The target was the DH domain of human Rho guanine nucleotide exchange factor 15, a type of domain that activates Rho GTPases. The site lay across two of its helices and a neighboring loop.

Target sequence: RMQESLFEVVTSEASYLRSLRLLTDTFVLSQALRDTLTPRDHHTLFSNVQRVQGVSERFLATLLSRVRSSPHISDLCDVVHAHAVGPFSVYVDYVRNQQYQEETYSRLMDTNVRFSAELRRLQSLPKCERLPLPSFLLLPFQRITRLRMLLQNILRQTEEGSSRQENAQKALGAVSKIIERCSAE

Starting design, an 87-residue minibinder: ETEKERQAKAALRMVLFFLEETGDEEKAAKLYRDFFEVFIGDDEDFDFGELLKDFSPEEAAILKRLLEELAAEGDELFRRLARSVRQ

The predicted pose of the binder on its target:
């Protein structure tokens, strides 16, 4: 059903943003973890994830401005399209740097005992639900691919020739271009 | 009324709508938690009790019940919010 698919765009973004805030609050902003790292390693490890979080915050806020209690959501794909052609460029930057993120993580785990000990402590906190840092770092790429899948589902449910179909096509095209740019390396 | 309050109310109405349409209380509680952590977080000045006044008594009772369930799980944010609503 169309309404369930539109709701899923909003609810999955909220879940994603919660996970991003957990990543930043627990790991990125941890002074104890930062004290185990050079500034360069901290920057490489976490990349522009705080900018990604800010984009998600504004995106979710805009999506919610379209949602009312009880009423049907008319459309959200124009909002998705607007973000995909501009603010979502932060996802390209993030994903293209993921290789350096992974290399830095592996090196730190192999060579920096203080980092690995503090990281294990942080990952054991109940709020992390036993997920390791690398799992959190994959979230932005997983989000844009899931968003593409949600838009494909919405497009299949639109009426031929409708404005909803046009908006879904534009949004899907723009998000697909983001994903292509992420994979171009 | 602040933008944060407006967004929080929209989010809570989505939780109520989801619960009414599906009956899935476990997922409704998860959605409630996700929205609150996103919009309220560590904002100690946020007055949830005042926010609930814009809901019907039946709606407010549901939202309070979900809040108590989350507080019982031990999360300090939801324990604090639950105390503020009881006053």
């Amino acid at each position: 059903r169309m309404q369930e698919s539109l709701f899923e765009v909003v609810t999955s973004e909220a879940s994603y943003l919660r996970s991003l805030r957990l990543l930043t609050d627990t790991f990125v902003l941890s002074q104890a973890l930062r004290d185990t790292l050079t500034p360069r390693d901290h920057h490489t490890l976490f990349s522009n994830v705080q900018r990604v979080q800010g984009v998600s915050e504004r995106f979710l806020a805009t999506l919610l401005s379209r949602v009312r209690s009880s009423p049907h959501i008319s459309d959200l794909c124009d909002v998705v399209h607007a973000h995909a052609v501009g603010p979502f460029s932060v996802y390209v930057d993030y994903v293209r740097n993921q290789q350096y993120q992974e290399e830095t993580y592996s090196r730190l785990m192999d060579t920096n005992v203080r980092f690995s000990a503090e990281l294990r402590r942080l990952q054991s906190l109940p709020k992390c639900e036993r997920l390791p840092l690398p799992s959190f770092l994959l979230l932005p790429f997983q989000r844009i691919t899931r968003l593409r899948m949600l838009l494909q589902n919405i497009l299949r449910q639109t009426e031929e020739g409708s404005s909803r179909q046009e908006n879904a096509q534009k949004a899907l095209g723009a998000v697909s271009k983001i994903i292509e740019r992420c994979s171009a390396e | 009324e602040t933008e944060k309050e407006r967004q929080a109310k929209a989010a809570l109405r989505m939780v109520l709508f989801f619960l009414e349409e599906t009956g899935d209380e476990e997922k409704a509680a998860k959605l409630y938690r996700d929205f609150f952590e996103v919009f309220i977080g560590d904002d100690e000045d946020f007055d949830f009790g005042e926010l609930l006044k814009d809901f019907s008594p039946e709606e407010a009772a549901i939202l309070k019940r979900l809040l108590e369930e989350l507080a019982a799980e031990g999360d300090e944010l939801f324990r604090r919010l639950a105390r503020s609503v009881r006053q």

Target F7, V10, A14, L17, L60, A61, L64 and V67 formed a hydrophobic surface, with R18 and R21 at one edge. The binder laid its first two helices across it. All structures and changes in binding described here were predicted by computation, and none was measured. Each round edited the parent, meaning the best design up to that point.

## Round 1: F17L

Binder F17, in helix 1, rested against target F7. With leucine there, the design scored about level with the parent, and the edit was not kept. The leucine still reached target F7 and added P71, while binder A10 met target R68 and binder E21 met target F7. The aromatic ring was apparently dispensable, though the extra contacts brought no clear advantage.

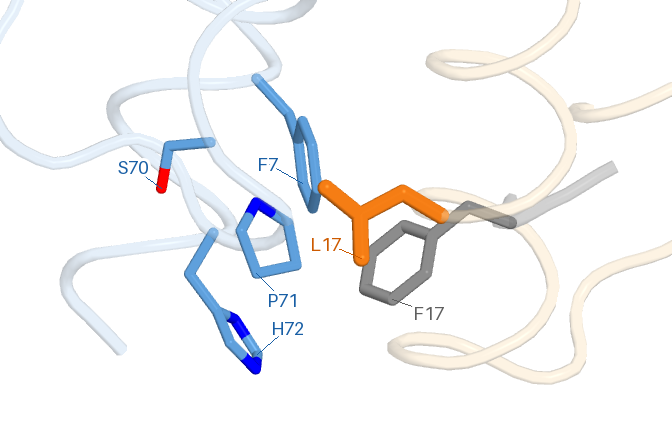
F17L, with the old side chain in gray, the new one in orange, and target F7, S70, P71 and H72 in blue. These views use one predicted model apiece and draw its polar contacts as dashes; a bond that most other predictions lack is treated as absent in the text.

## Round 2: R33W

Binder R33, in helix 2, held its positive charge close to that of target R18. Tryptophan in its place came out behind in the prediction. The binder could no longer be placed reliably, so there were no new contacts to read. Removing an apparent repulsion may have cost something else that the arginine supplied.

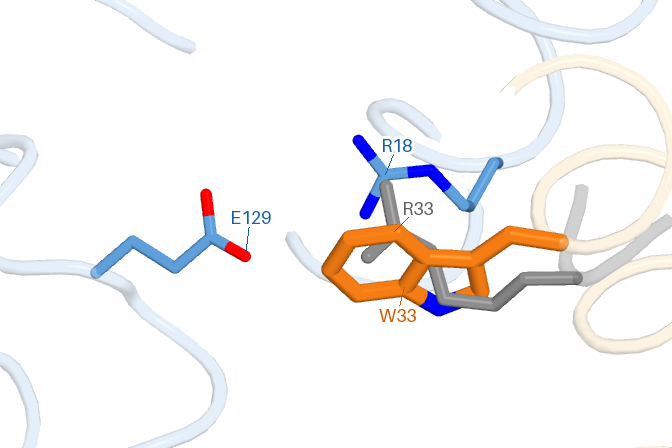
R33W beside target R18 and E129.

## Round 3: R13S and E37I

Binder R13, in helix 1, had no consistent partner on the target, whereas E37, in helix 2, formed a salt bridge with target R18 and a backbone hydrogen bond to target R21. The pair scored roughly even with the parent and was set aside.

Binder S13 had no steady contact either, and I37 still leaned on target R18 but made neither polar interaction. Binder K9 and A10 approached target R68, while binder F35 lost target L64. The salt bridge seemed not to be essential, perhaps because binder D34 also paired with R18.

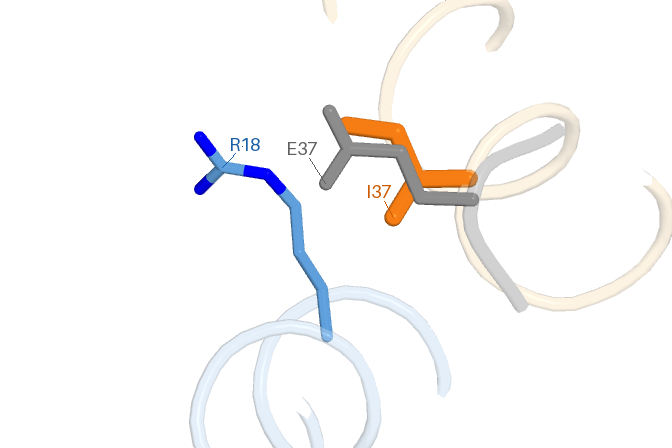
E37I next to target R18.

## Round 4: R13S and M14F

Here R13S was combined with an edit at binder M14, which sat in helix 1 against target F7, V10 and V67. This design scored below the parent, and its position on the target was uncertain. Since R13S had been in a neutral pair, suspicion fell on M14F: a rigid ring may not fit where a flexible methionine did.

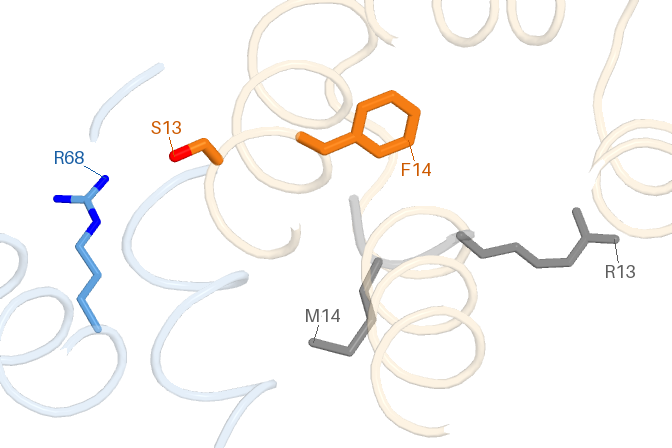
M14F and R13S with target R68, the old binder overlaid on the new pose.

## Round 5: M14F and D34Y

Binder M14 occupied the hydrophobic patch around target V10, and D34, in helix 2, touched target S15 and formed a salt bridge with R18. Making both aromatic put the design behind in the prediction. No dependable complex emerged. Crowding at position 14 and the lost negative charge at 34 were both plausible causes.

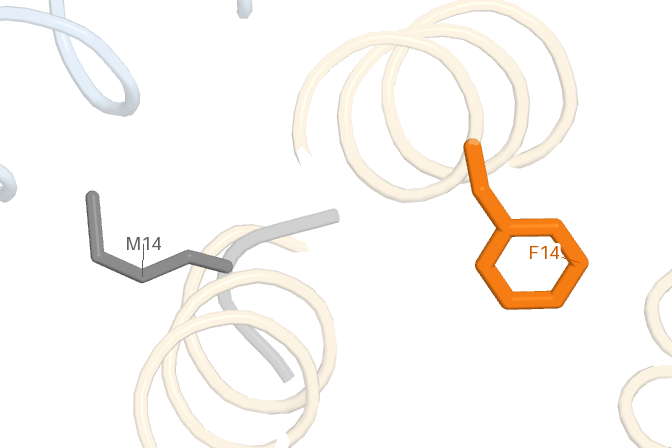
M14F, with the old binder overlaid on the new pose and no target residue near enough to draw.

## Round 6: R33Y

Tyrosine replaced binder R33, the positively charged neighbor of target R18. The result scored below the parent and had no well-defined binding mode. A smaller, more polar ring than tryptophan was evidently no substitute for arginine either.

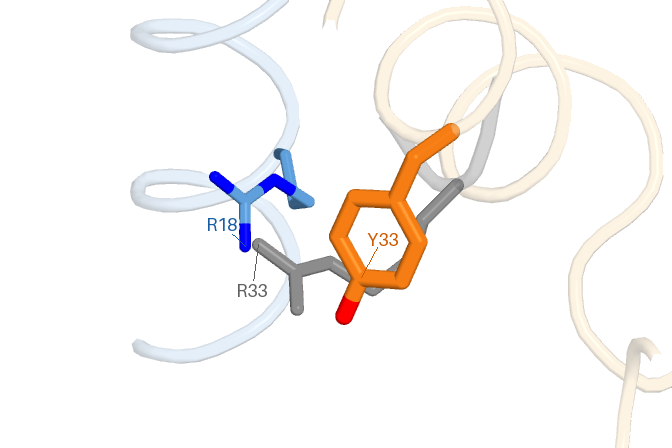
R33Y alongside target R18.

## Round 7: A11L and R13N

Both edits fell in helix 1, where binder A11 only grazed target L64 and R13 made no lasting contact. The parent came out ahead in the prediction, and the variant's placement was unreliable. Leucine may have needed more room than alanine left, or asparagine, a poor helix former, may have weakened the helix.

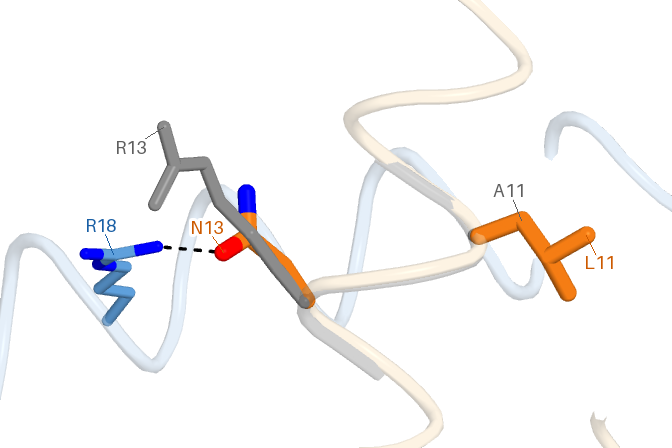
R13N and A11L with target R18, the old binder superimposed on the new pose.

## Round 8: M14F and F17K

Binder M14 and F17 both lay against target F7, with M14 also reaching V10 and V67. Editing them together scored below the parent and left the docking unresolved. Added bulk and a new charge on the same hydrophobic patch could each have been responsible.

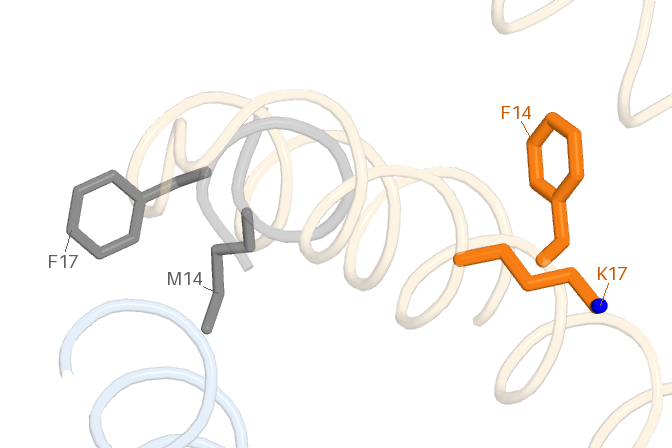
M14F and F17K, with the old binder laid over the new pose and no target residue within drawing range.

## Round 9: Q7V

Binder Q7, early in helix 1, contacted target A61. Valine there made essentially no difference to the prediction, so the parent stayed. V7 only brushed target A61 and L64, while binder R6 picked up target R68 and binder A10 picked up target L64 and R68. The position looked peripheral, with little depending on the glutamine.

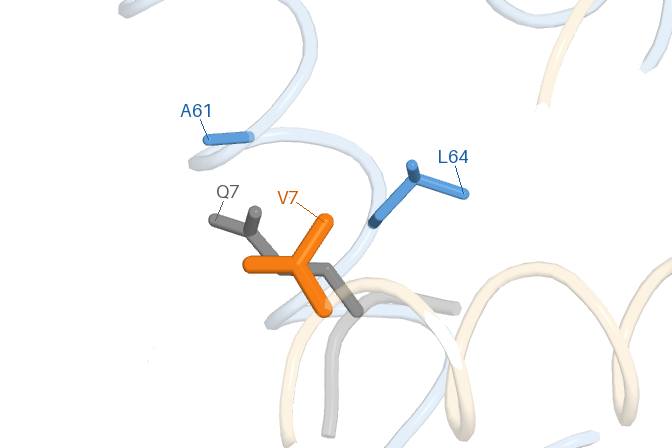
Q7V near target A61 and L64.

## Round 10: F17R and R33L

This pair put a charge at binder F17, which touched target F7, and removed one at binder R33, beside target R18. It came out behind in the prediction, without a trustworthy arrangement of the two chains. Arginine may have suited the hydrophobic patch poorly, but the earlier losses at position 33 made R33L just as suspect.

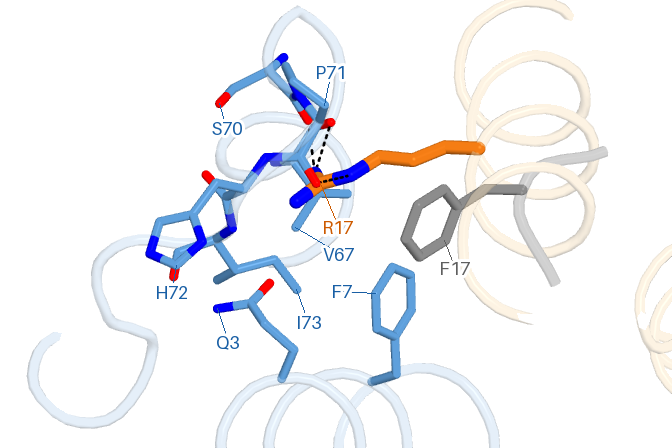
F17R among target Q3, F7, V67, S70, P71, H72 and I73.

## Round 11: F17H and R33L

Histidine took the place of binder F17 against target F7, and leucine again replaced binder R33 near target R18. The parent scored above this variant, whose contacts were too uncertain to interpret. The shared R33L could account for both this result and the previous one, so histidine itself could not be judged.

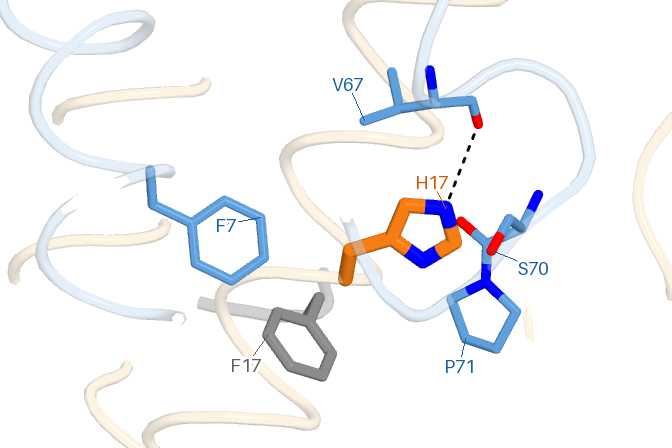
F17H with target F7, V67, S70 and P71.

## Round 12: Q7W and V38D

Binder Q7 touched target A61, while V38, in helix 2, nestled against target L17 and R18 and made a backbone hydrogen bond to R21. In the prediction the edited design came out behind, with no settled position on the target. Aspartate would probably pay a desolvation penalty beside target L17, although the bulky tryptophan could also have contributed.

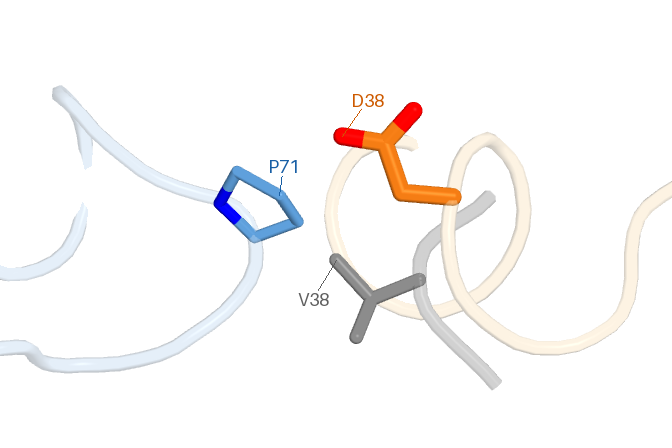
V38D with target P71, the old binder overlaid on the new pose.

## Round 13: R33H

Binder R33, close to target R18, became a shorter and mostly neutral histidine. The design scored below the parent and gave no reliable complex. Tryptophan, tyrosine and histidine had now each lost as single edits, which the contacts did not explain. Arginine may have supported the binder's own helix, where acidic residues lay nearby.

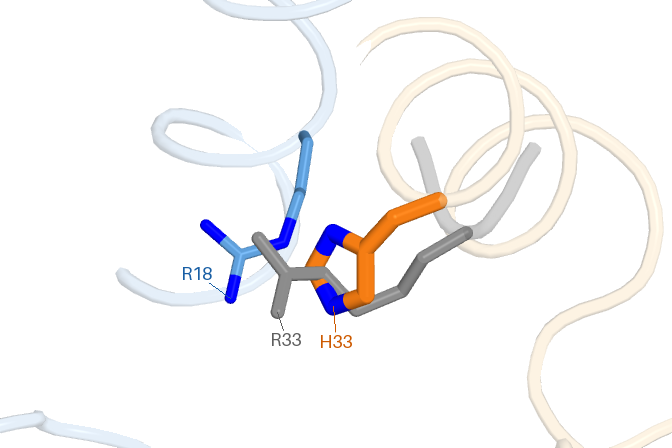
R33H beside target R18.

## Round 14: F17L and F35L

Two binder phenylalanines became leucines: F17, against target F7, and F35, in helix 2, against target A14 and L64. This design scored far above the parent and replaced it, carrying both edits forward.

Binder L35 kept target A14 and L64 and added L60, while binder L17 touched target F7, H72 and I73. Binder A10, M14 and E21 gained target L64, I73 and F7, respectively, and binder D34 lost target S15. Because F17L alone had been neutral, the gain appeared to require F35L, by itself or in concert with F17L. A smaller side chain in the middle of the interface may have let both helices settle more snugly.

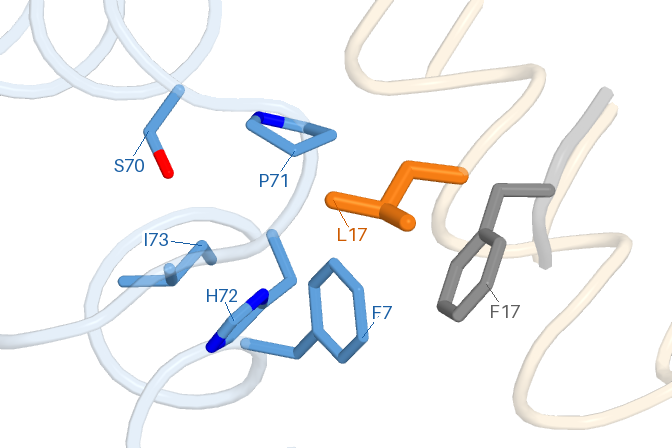
F17L with target F7, S70, P71, H72 and I73.

## Round 15: M14F and L17K

In the new parent, binder M14 touched target F7, V10, L64, V67 and I73, and binder L17 lay against target F7, H72 and I73. The double edit came out far behind in the prediction, and the binder lost its defined placement. As in round 8, a ring and a charge probably disrupted hydrophobic packing. Every design containing M14F had lost, though it was never tried alone.

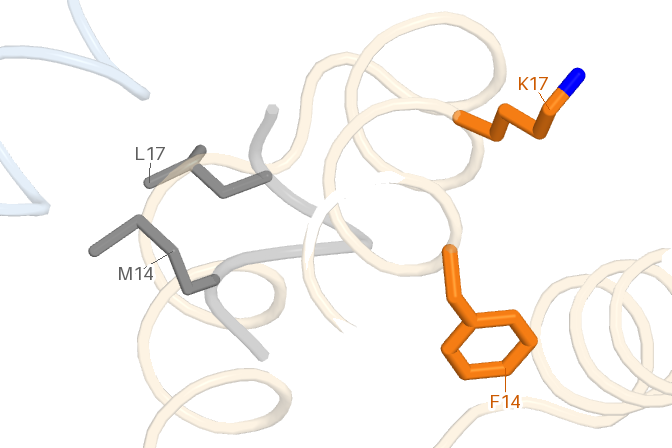
M14F and L17K, with the old binder superimposed on the new pose and no target residue close enough to show.

## Round 16: L67A

Binder L67, in helix 4, had no regular contact with the target. Trimming it to alanine scored above the parent, and this design became the new parent. A67 made no steady contact either, so the interface offered no explanation. An effect on the packing of the binder's own helices was one possibility.

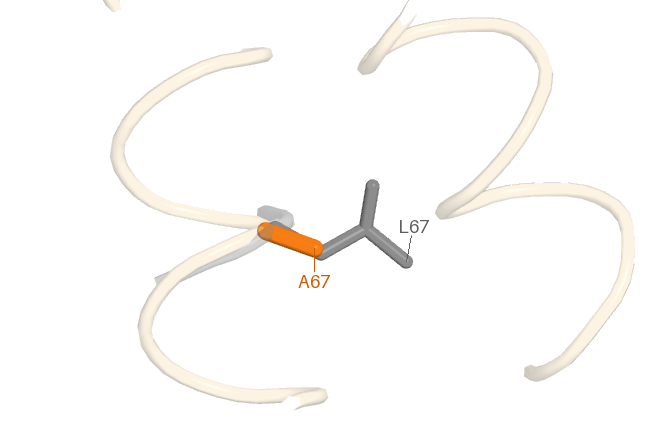
L67A, with no target residue near enough to draw.

## Round 17: Q7V and E21K

These edits lay toward opposite ends of helix 1, where binder Q7 now only skimmed target A61 and L64, and E21 rested on target F7. Together they came out far ahead in the prediction, and both were kept.

Binder V7 made the same glancing contacts as the glutamine. K21 retained target F7, extended to P71 and H72, and hydrogen-bonded to the backbone of P71. Lysine suits such a spot, since its methylenes can lie along rings while its amine reaches a carbonyl. E21K was thus the likelier source of the gain, although Q7V had been neutral on its own only in an earlier parent.

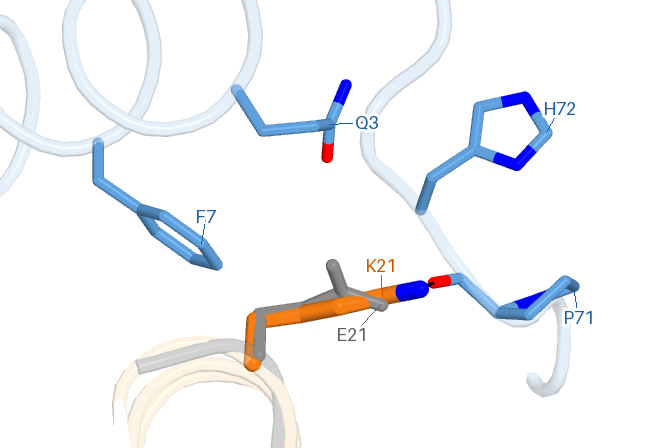
E21K with target Q3, F7, P71 and H72.

## The final design

The best design carried Q7V, F17L, E21K, F35L and L67A. It scored far above the starting design, and its interface was predicted with confidence.

Final sequence: ETEKERVAKAALRMVLLFLEKTGDEEKAAKLYRDLFEVFIGDDEDFDFGELLKDFSPEEAAILKRLAEELAAEGDELFRRLARSVRQ

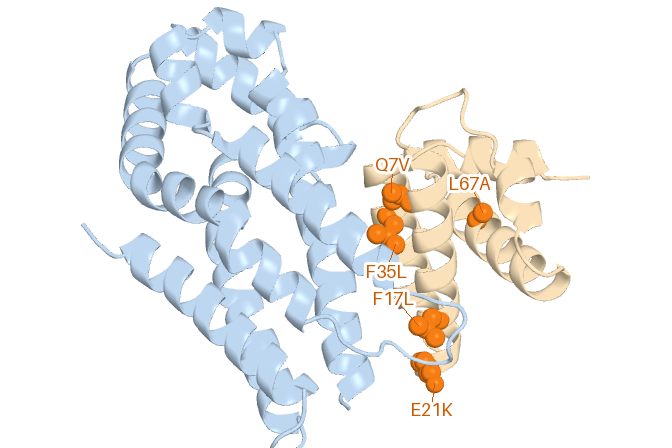
The final complex, with the target in pale blue, the binder in pale orange, and side chains that differ from the start as orange spheres.

## What the target wanted from a binder

The predictions favored a hydrophobic center with aliphatic side chains at several key positions. On binder helix 1, a flexible M14 spanned target F7, V10, L64, V67 and I73, binder L17 and F18 gathered around target F7, and a small A10 met target L64. On helix 2, binder L31 covered target T11, L35 and F39 shared target L60 and L64, and V38 met target L17. Leucine was preferred to phenylalanine at binder position 35, at least with leucine at 17.

Around that center, the favored design used polar side chains. Binder K21 reached the target loop backbone at P71, K30 hydrogen-bonded to target S15, and the acidic D34 and E37 paired with target R18, although E37 appeared replaceable. Binder position 7 accepted glutamine or valine, and away from the interface alanine was favored over leucine at 67.

The predictions argued most directly against replacing binder R33, despite its like-charged neighbor. On the weaker evidence of paired edits, they also discouraged phenylalanine at binder position 14, a positive charge at 17, aspartate at 38, tyrosine at 34, and much bulkier side chains at 7 or 11.